Q: How does a small helical binder hold a site that mixes hydrophobic side chains, exposed backbone and charges of both signs? The target is cytochrome c from Pseudomonadota: MKPLPPLLLILACLATPAGHARAFPDPGQKPAPGNEQPQVPLSQAGYRPEVNYQLQCAGCHLPQGQGAPANDVPNMIGFVGNFLRVPGGKEFLVRVPGVAQAALNDEQLAALLNWILRRDGIAGDSTPADAQPYSADDVAAIRHRMMDNIPGTRAGLIRAMRDQGIDINDGMPASTP

The starting minibinder, our first parent, has 79 residues: MYYGSNYVQLLLHMKRKGFSKKELIEFASYVTTLKLSVLSKLDNEDTDEKDYDLKMKFISKDLELIKKEIKQFTYIINN

The predicted pose of the binder on its target:
């Protein structure tokens, strides 16, 4: 994988974040035996979130969320939920162009972000246990607000994480002190 | 107006940054192959009978979007 220019880094940095275990499907929760929770797209809402991740995100972040940090695509595994721990981070994840401009309606985009941010998924324990999920309304209010300086905004959020003692394991060379 | 997928915009940006034609083809091929693999796996999953028609409609819609995406990739690579 070749180094990408800053704009490609921004597009490839599908920074995706957090969910509270109760707000996401709980793997230990006893739904009706799968019959009430379809495995594939329901009605007009579209695909389930893991399919949308593979279609919209995995081209750059790879199927497990590991990215290619040496080529400026951050690792999300065990890291991406940390954005929810700092002011502005929850909004940042919606406003990243690769996320904001995904071919998903607001409900689907909220579900995708919440899926990525599950504590039993890509984000792991980086997601706060008490994190509130994105709603479709959260996404609608935020996704169209373009950022002027995405790398600078991200760097500020990383600094805020470090100021809280959070280990920065996104694999990015620029994230090291 | 933004009409392309995230990957169409990314490919255009790569071209503007001077990536070679071979590199552009490799990226476009990688993304297309990944998407087709995802749709193939979804097509092969067991599906509740009441949802089967809807799954087929979504897969068909995404195959059409992939065809349009390939045309856009081809245009960017060659012009």
């Amino acid at each position: 994988m070749k180094p990408l220019p800053p704009l490609l880094l921004i597009l490839a940095c599908l920074a995706t974040p957090a969910g509270h275990a109760r707000a996401f499907p709980d793997p230990g929760q006893k739904p009706a035996p799968g019959n009430e929770q379809p495995q594939v797209p329901l009605s007009q809402a579209g695909y389930r979130p893991e399919v949308n991740y593979q279609l919209q995100c995995a081209g750059c972040h790879l199927p497990q969320g590991q990215g290619a940090p040496a080529n400026d695509v951050p690792n999300m595994i065990g890291f991406v939920g940390n954005f929810l721990r700092v002011p502005g981070g929850k909004e940042f994840l919606v406003r990243v162009p690769g996320v904001a401009q995904a071919a998903l309606n607001d409900e689907q985009l909220a579900a995708l972000l919440n899926w990525i941010l599950r504590r039993d998924g890509i984000a792991g324990d980086s997601t706060p246990a008490d994190a509130q999920p994105y709603s479709a309304d959260d996404v609608a209010a935020i996704r169209h607000r373009m950022m002027d300086n995405i790398p600078g905004t991200r760097a500020g959020l990383i600094r805020a994480m470090r100021d809280q003692g959070i280990d920065i394991n996104d694999g990015m060379p620029a994230s090291t002190p | 107006m933004y009409y392309g997928s995230n990957y169409v915009q990314l490919l255009l940006h790569m071209k503007r940054k001077g990536f070679s034609k071979k590199e552009l083809i490799e990226f476009a091929s990688y993304v297309t192959t990944l998407k087709l693999s995802v749709l193939s796996k979804l097509d092969n999953e067991d599906t509740d009978e009441k949802d089967y028609d809807l799954k087929m409609k979504f897969i068909s819609k995404d195959l059409e979007l992939i065809k349009k995406e390939i045309k856009q990739f081809t245009y960017i690579i060659n012009n």

A: It has to cover the greasy patches while finding partners for the polar groups it buries. Every structure and binding effect here is computed rather than measured. Each mutant is compared with the parent, the best design so far.

Q: What would you expect from L54N in the binder's third helix?

A: Expect roughly unchanged binding. Leucine rests against the target's L42 and S43, while asparagine makes no lasting contact, so that packing looks dispensable. The parent stays.

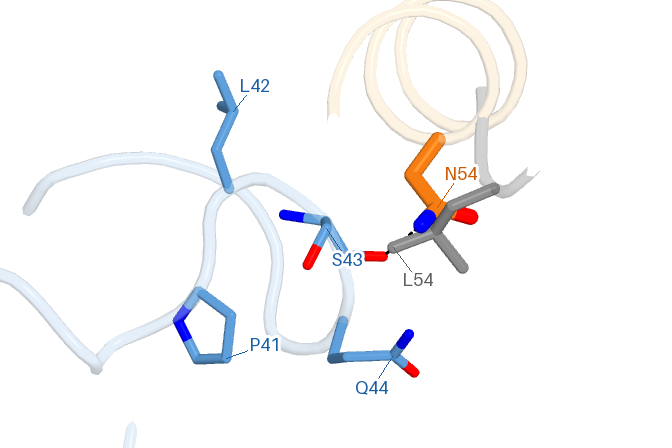
L54N beside target L42 and S43, with the old side chain gray, the new one orange and target residues blue. Each close-up shows one of several predicted models, with close polar atoms joined by dashes; the text follows the consensus of the predictions, so the two can differ.

Q: How does D51E, in the same helix, affect affinity?

A: No discernible effect is predicted. Aspartate only grazes target P41 and L42. The longer glutamate lies against P41 and hydrogen-bonds to the L42 backbone, but these added contacts bring no evident benefit, and it isn't kept.

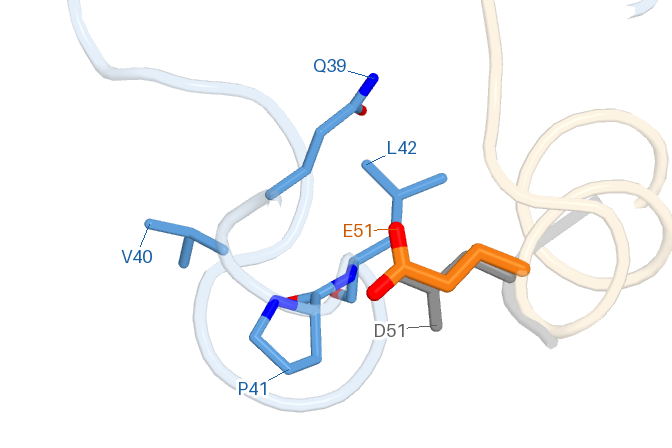
D51E near target P41 and L42, with the old binder overlaid on the new pose.

Q: Does K35I, in the second helix, disrupt association?

A: Yes, predicted association suffers. Lysine lies against target L55, whereas the isoleucine mutant has no reliably modelled pose, so its contacts can't explain the loss.

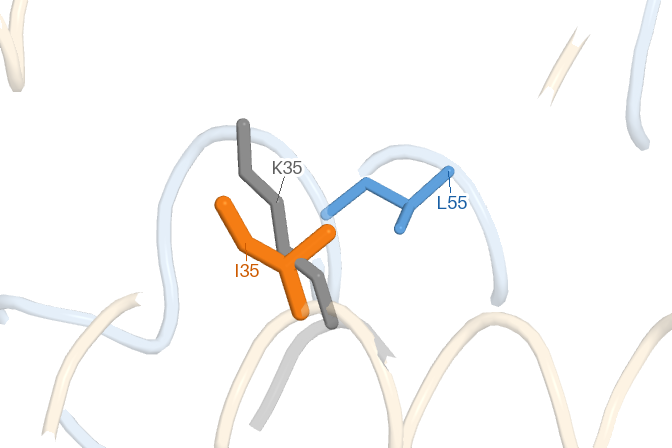
K35I near target L55, overlaid on the parent's pose.

Q: Tell me whether K35M affects binding.

A: It seems to: computed binding weakens sharply, again without a dependable pose. Methionine is long and flexible like lysine but uncharged, which suggests that reaching target L55 isn't enough.

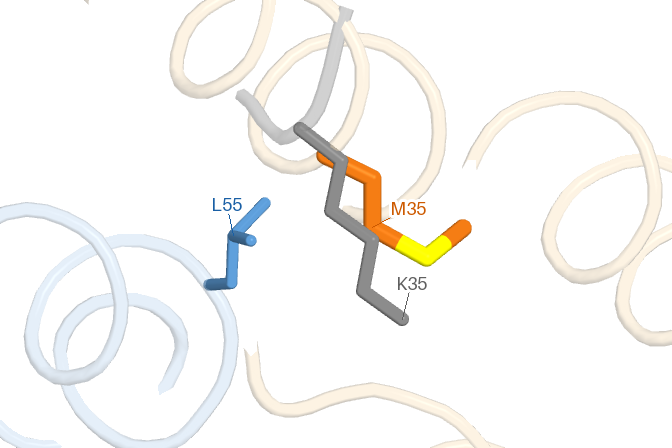
K35M near target L55, overlaid on the parent's pose.

Q: Would K35W lose grip on the target?

A: Yes, its modelled grip loosens, and its placement is uncertain too. Branched, flexible and aromatic replacements all fall short, so lysine's charge may matter. The binder keeps K35.

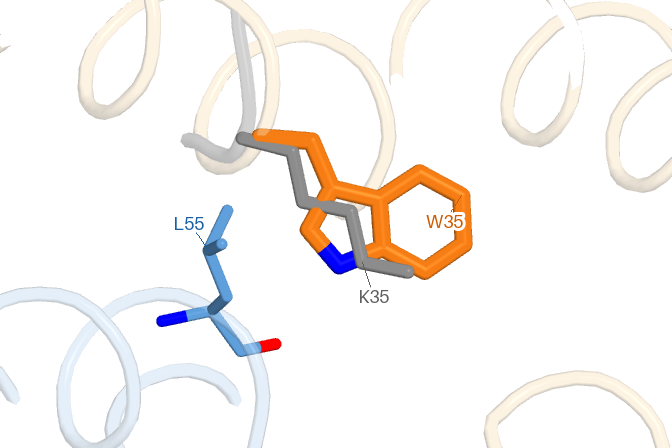
K35W near target L55, overlaid on the parent's pose.

Q: Is F19K predicted to bind more strongly?

A: Yes, it is predicted to bind far more strongly. In the loop after the first helix, phenylalanine has no steady partner, while lysine donates a hydrogen bond to the backbone of target A70. The pose shifts, bringing binder Y2, Y7 and L10 against target Q101, Q56 and V73, respectively, so the benefit may extend beyond one bond. This mutant becomes the parent.

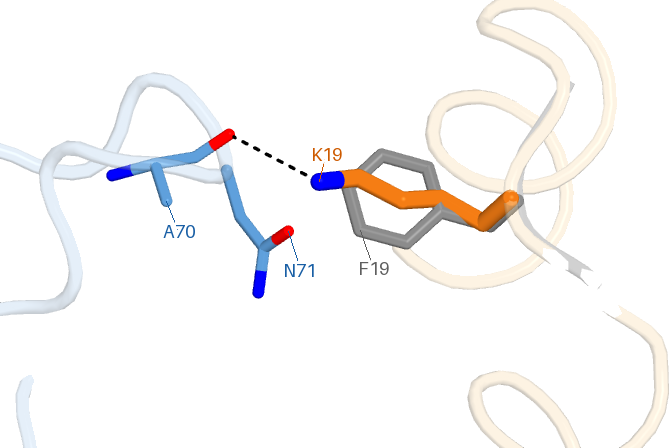
F19K near target A70 and N71, with the old binder overlaid on the new pose.

Q: What would you expect from H13R with E45T?

A: Expect much weaker binding. In the first helix, histidine hydrogen-bonds to target D72; arginine forms a salt bridge there and bonds to the N71 backbone. In the binder's second loop, threonine gives up glutamate's salt bridge to target R48 and merely brushes P38 and V40. That lost bridge is a plausible cause, though neither mutation is isolated.

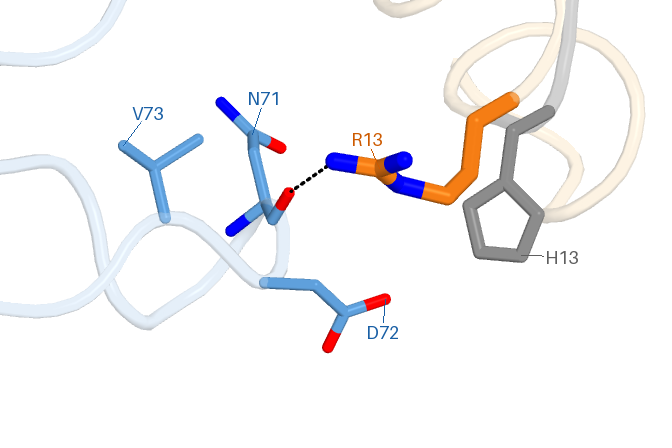
H13R beside target N71, D72 and V73.

Q: Evaluate the effect of L39V on affinity.

A: Predicted affinity decreases. This second-helix leucine sits against target L55, which the shorter valine scarcely reaches. The hydrophobic contact probably needs leucine's length.

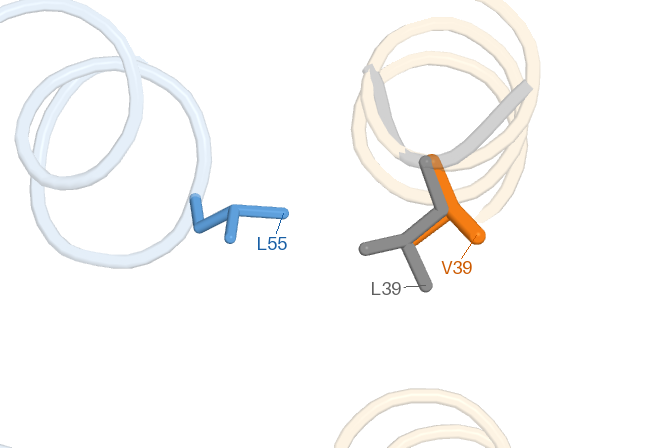
L39V near target L55, with the old binder overlaid on the new pose.

Q: Does I59V disrupt association?

A: No, modelled association is about the same. Either side chain only skims target Y47 from the third helix, so trimming a carbon presumably costs little. The parent stays.

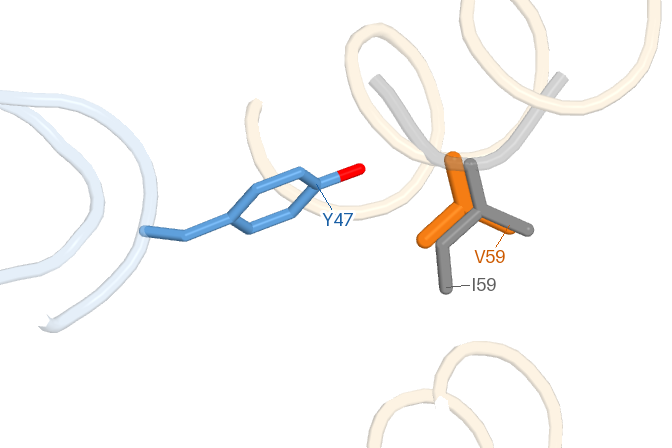
I59V beside target Y47.

Q: Tell me whether N6T with Y30F affects binding.

A: It doesn't appear to in the predictions. In the first helix, threonine loses asparagine's hydrogen bond to the target's G98 backbone. In the second, phenylalanine covers target G59 and L62 as tyrosine does, suggesting the hydroxyl is optional. Neither mutation is kept.

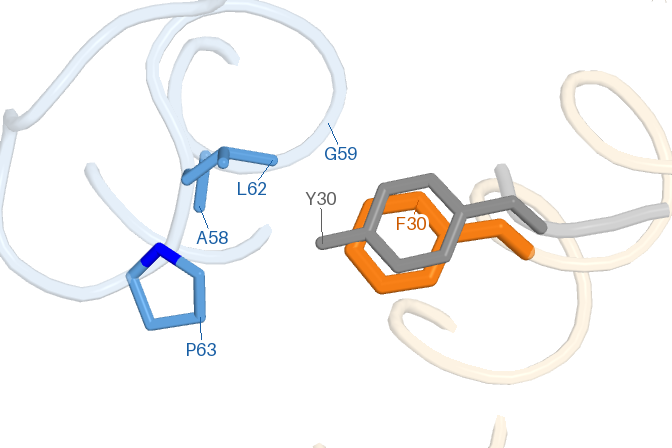
Y30F beside target G59 and L62.

Q: Would L54F lose grip?

A: No, its computed grip stays about level. In this parent, leucine hardly meets target S43 and Q44. Phenylalanine settles against S43, but without advantage, so leucine remains.

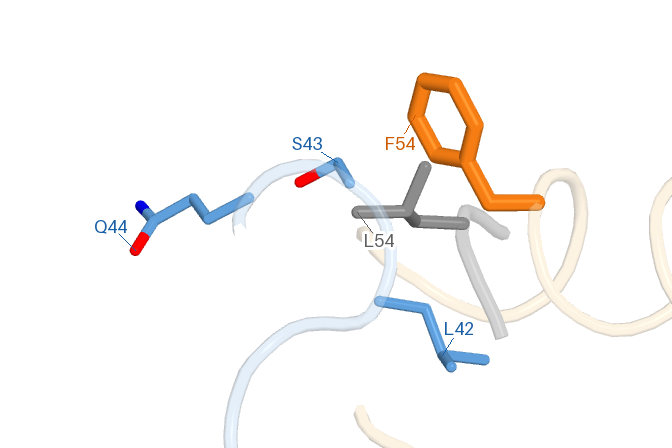
L54F beside target L42, S43 and Q44.

Q: Is K19D with L36M predicted to bind more strongly?

A: No, predicted binding is far weaker. Methionine gives the second helix a new contact with target I10. Aspartate, however, cannot donate lysine's hydrogen bond to target A70, and binder K17 loses its salt bridge to target D72. Negative charge near that acidic loop may be responsible, though the pairing leaves this unproven.

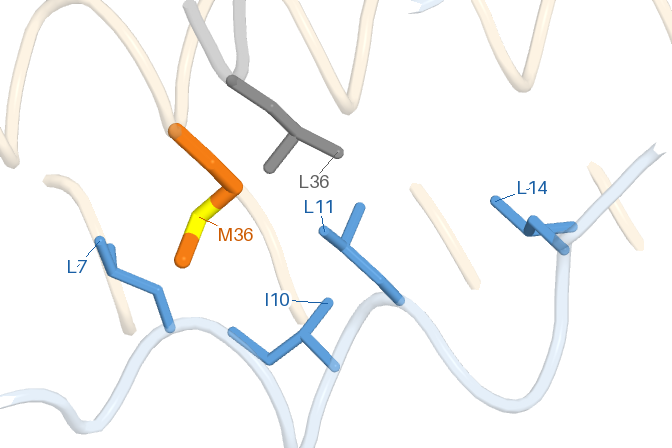
L36M near target L7, I10, L11 and L14.

Q: What would you expect from V38H with E49D?

A: Expect weaker binding, likely. The second helix's valine touches target Q54 and L55; histidine hydrogen-bonds to Q54 but leaves L55. In the third helix, the shorter aspartate loses glutamate's salt bridge with target K30. Either loss could matter.

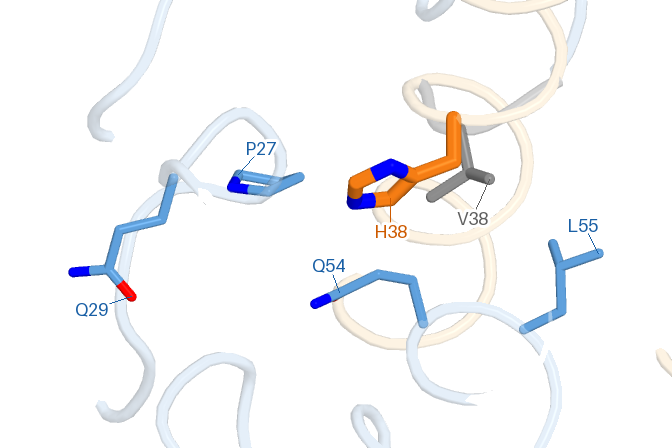
V38H near target Q54 and L55, with the old binder overlaid on the new pose.

Q: How does L10Q with K61E affect affinity?

A: Predicted affinity increases. The first helix's leucine contacts target C60 and V73; glutamine keeps C60 and hydrogen-bonds to the N71 backbone. In the third helix, glutamate grazes target L42, where lysine has no stable contact. As the pose shifts, binder K19 also bonds to target N71 and binder F27 meets target C60, though some packing elsewhere is lost. Glutamine looks the likelier contributor, but the credit can't be divided. Both mutations enter the new parent.

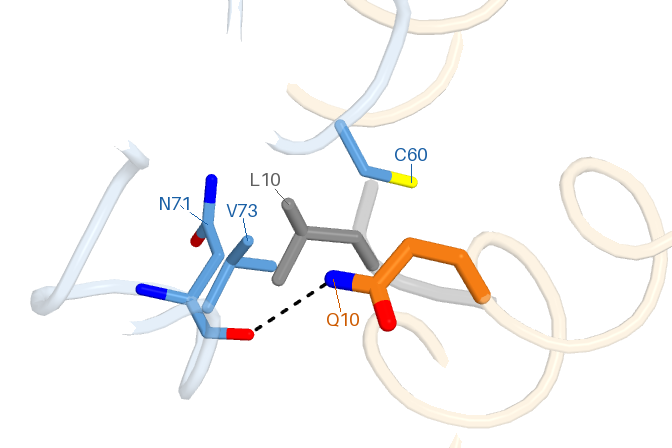
L10Q beside target C60, N71 and V73.

Q: Does Y30L with K35R disrupt association?

A: No, computed association is essentially unaffected. Leucine retains little of tyrosine's contact with target G59 and L62, while arginine lies against target L55 as lysine does. That fits a preference for positive charge at binder position 35. The parent stays.

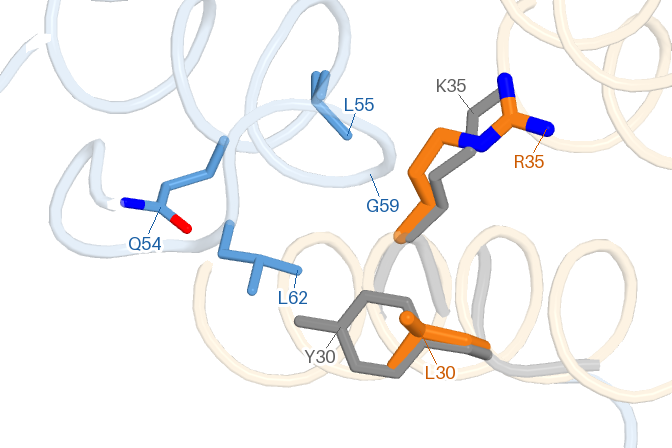
Y30L and K35R near target L55, G59 and L62, with the old binder overlaid on the new pose.

Q: Is V38F predicted to bind more strongly?

A: No, it is expected to bind much more weakly. Phenylalanine keeps valine's contact with target Q54 but loses L55, and binder L39 comes off L55 too. The ring is probably too bulky for the helix to sit close.

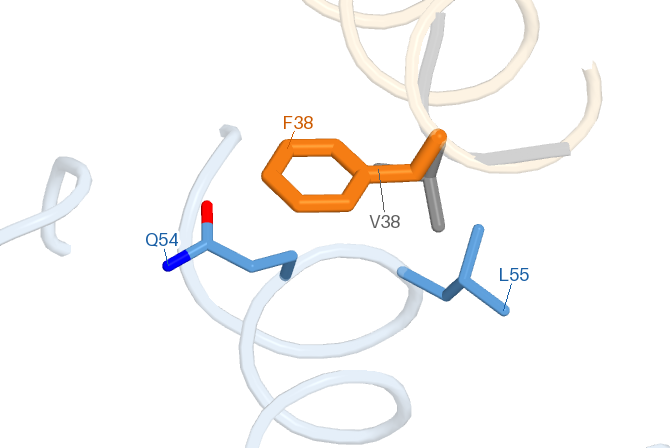
V38F near target Q54 and L55, with the old binder overlaid on the new pose.

Q: Which design comes out best overall?

A: The one carrying L10Q, F19K and K61E, with a confidently modelled interface and far better predicted binding than the start: MYYGSNYVQQLLHMKRKGKSKKELIEFASYVTTLKLSVLSKLDNEDTDEKDYDLKMKFISEDLELIKKEIKQFTYIINN

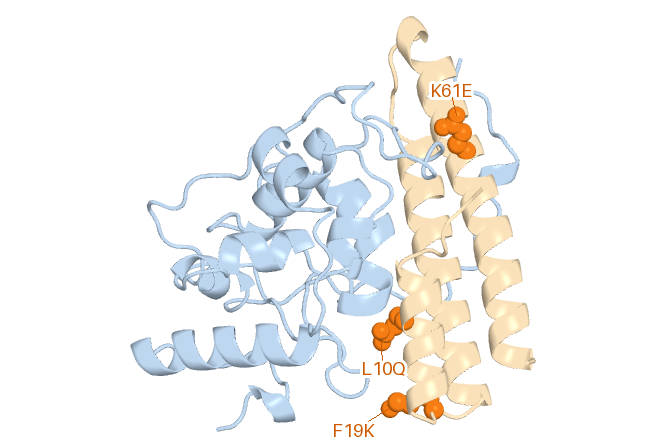
The final complex, with the target pale blue, the binder pale orange, and L10Q, F19K and K61E as orange spheres.

Q: So what does this target want from a binder?

A: The predictions favor polar partners for the target's A70–D72 loop: hydrogen-bond donors at binder Q10 and K19, with H13 and a positive K17 facing target D72. Around target L55, they favor a compact V38, a full-length L39 and a long, positive side chain at binder position 35.

Binder E45 pairs with target R48. Binder Y7 bonds to the target backbone from L55 to G59, and binder L42, F58 and D62 surround target Y47, though no mutant probes those four residues. Binder positions 6, 30, 51, 54 and 59 tolerate the replacements tried.

The predictions argue against an uncharged hydrophobic residue at binder position 35, a large ring at 38 and a shorter side chain at 39. Less certainly, because those mutations come in pairs, they also argue against an acid at 19 or giving up the one at 45.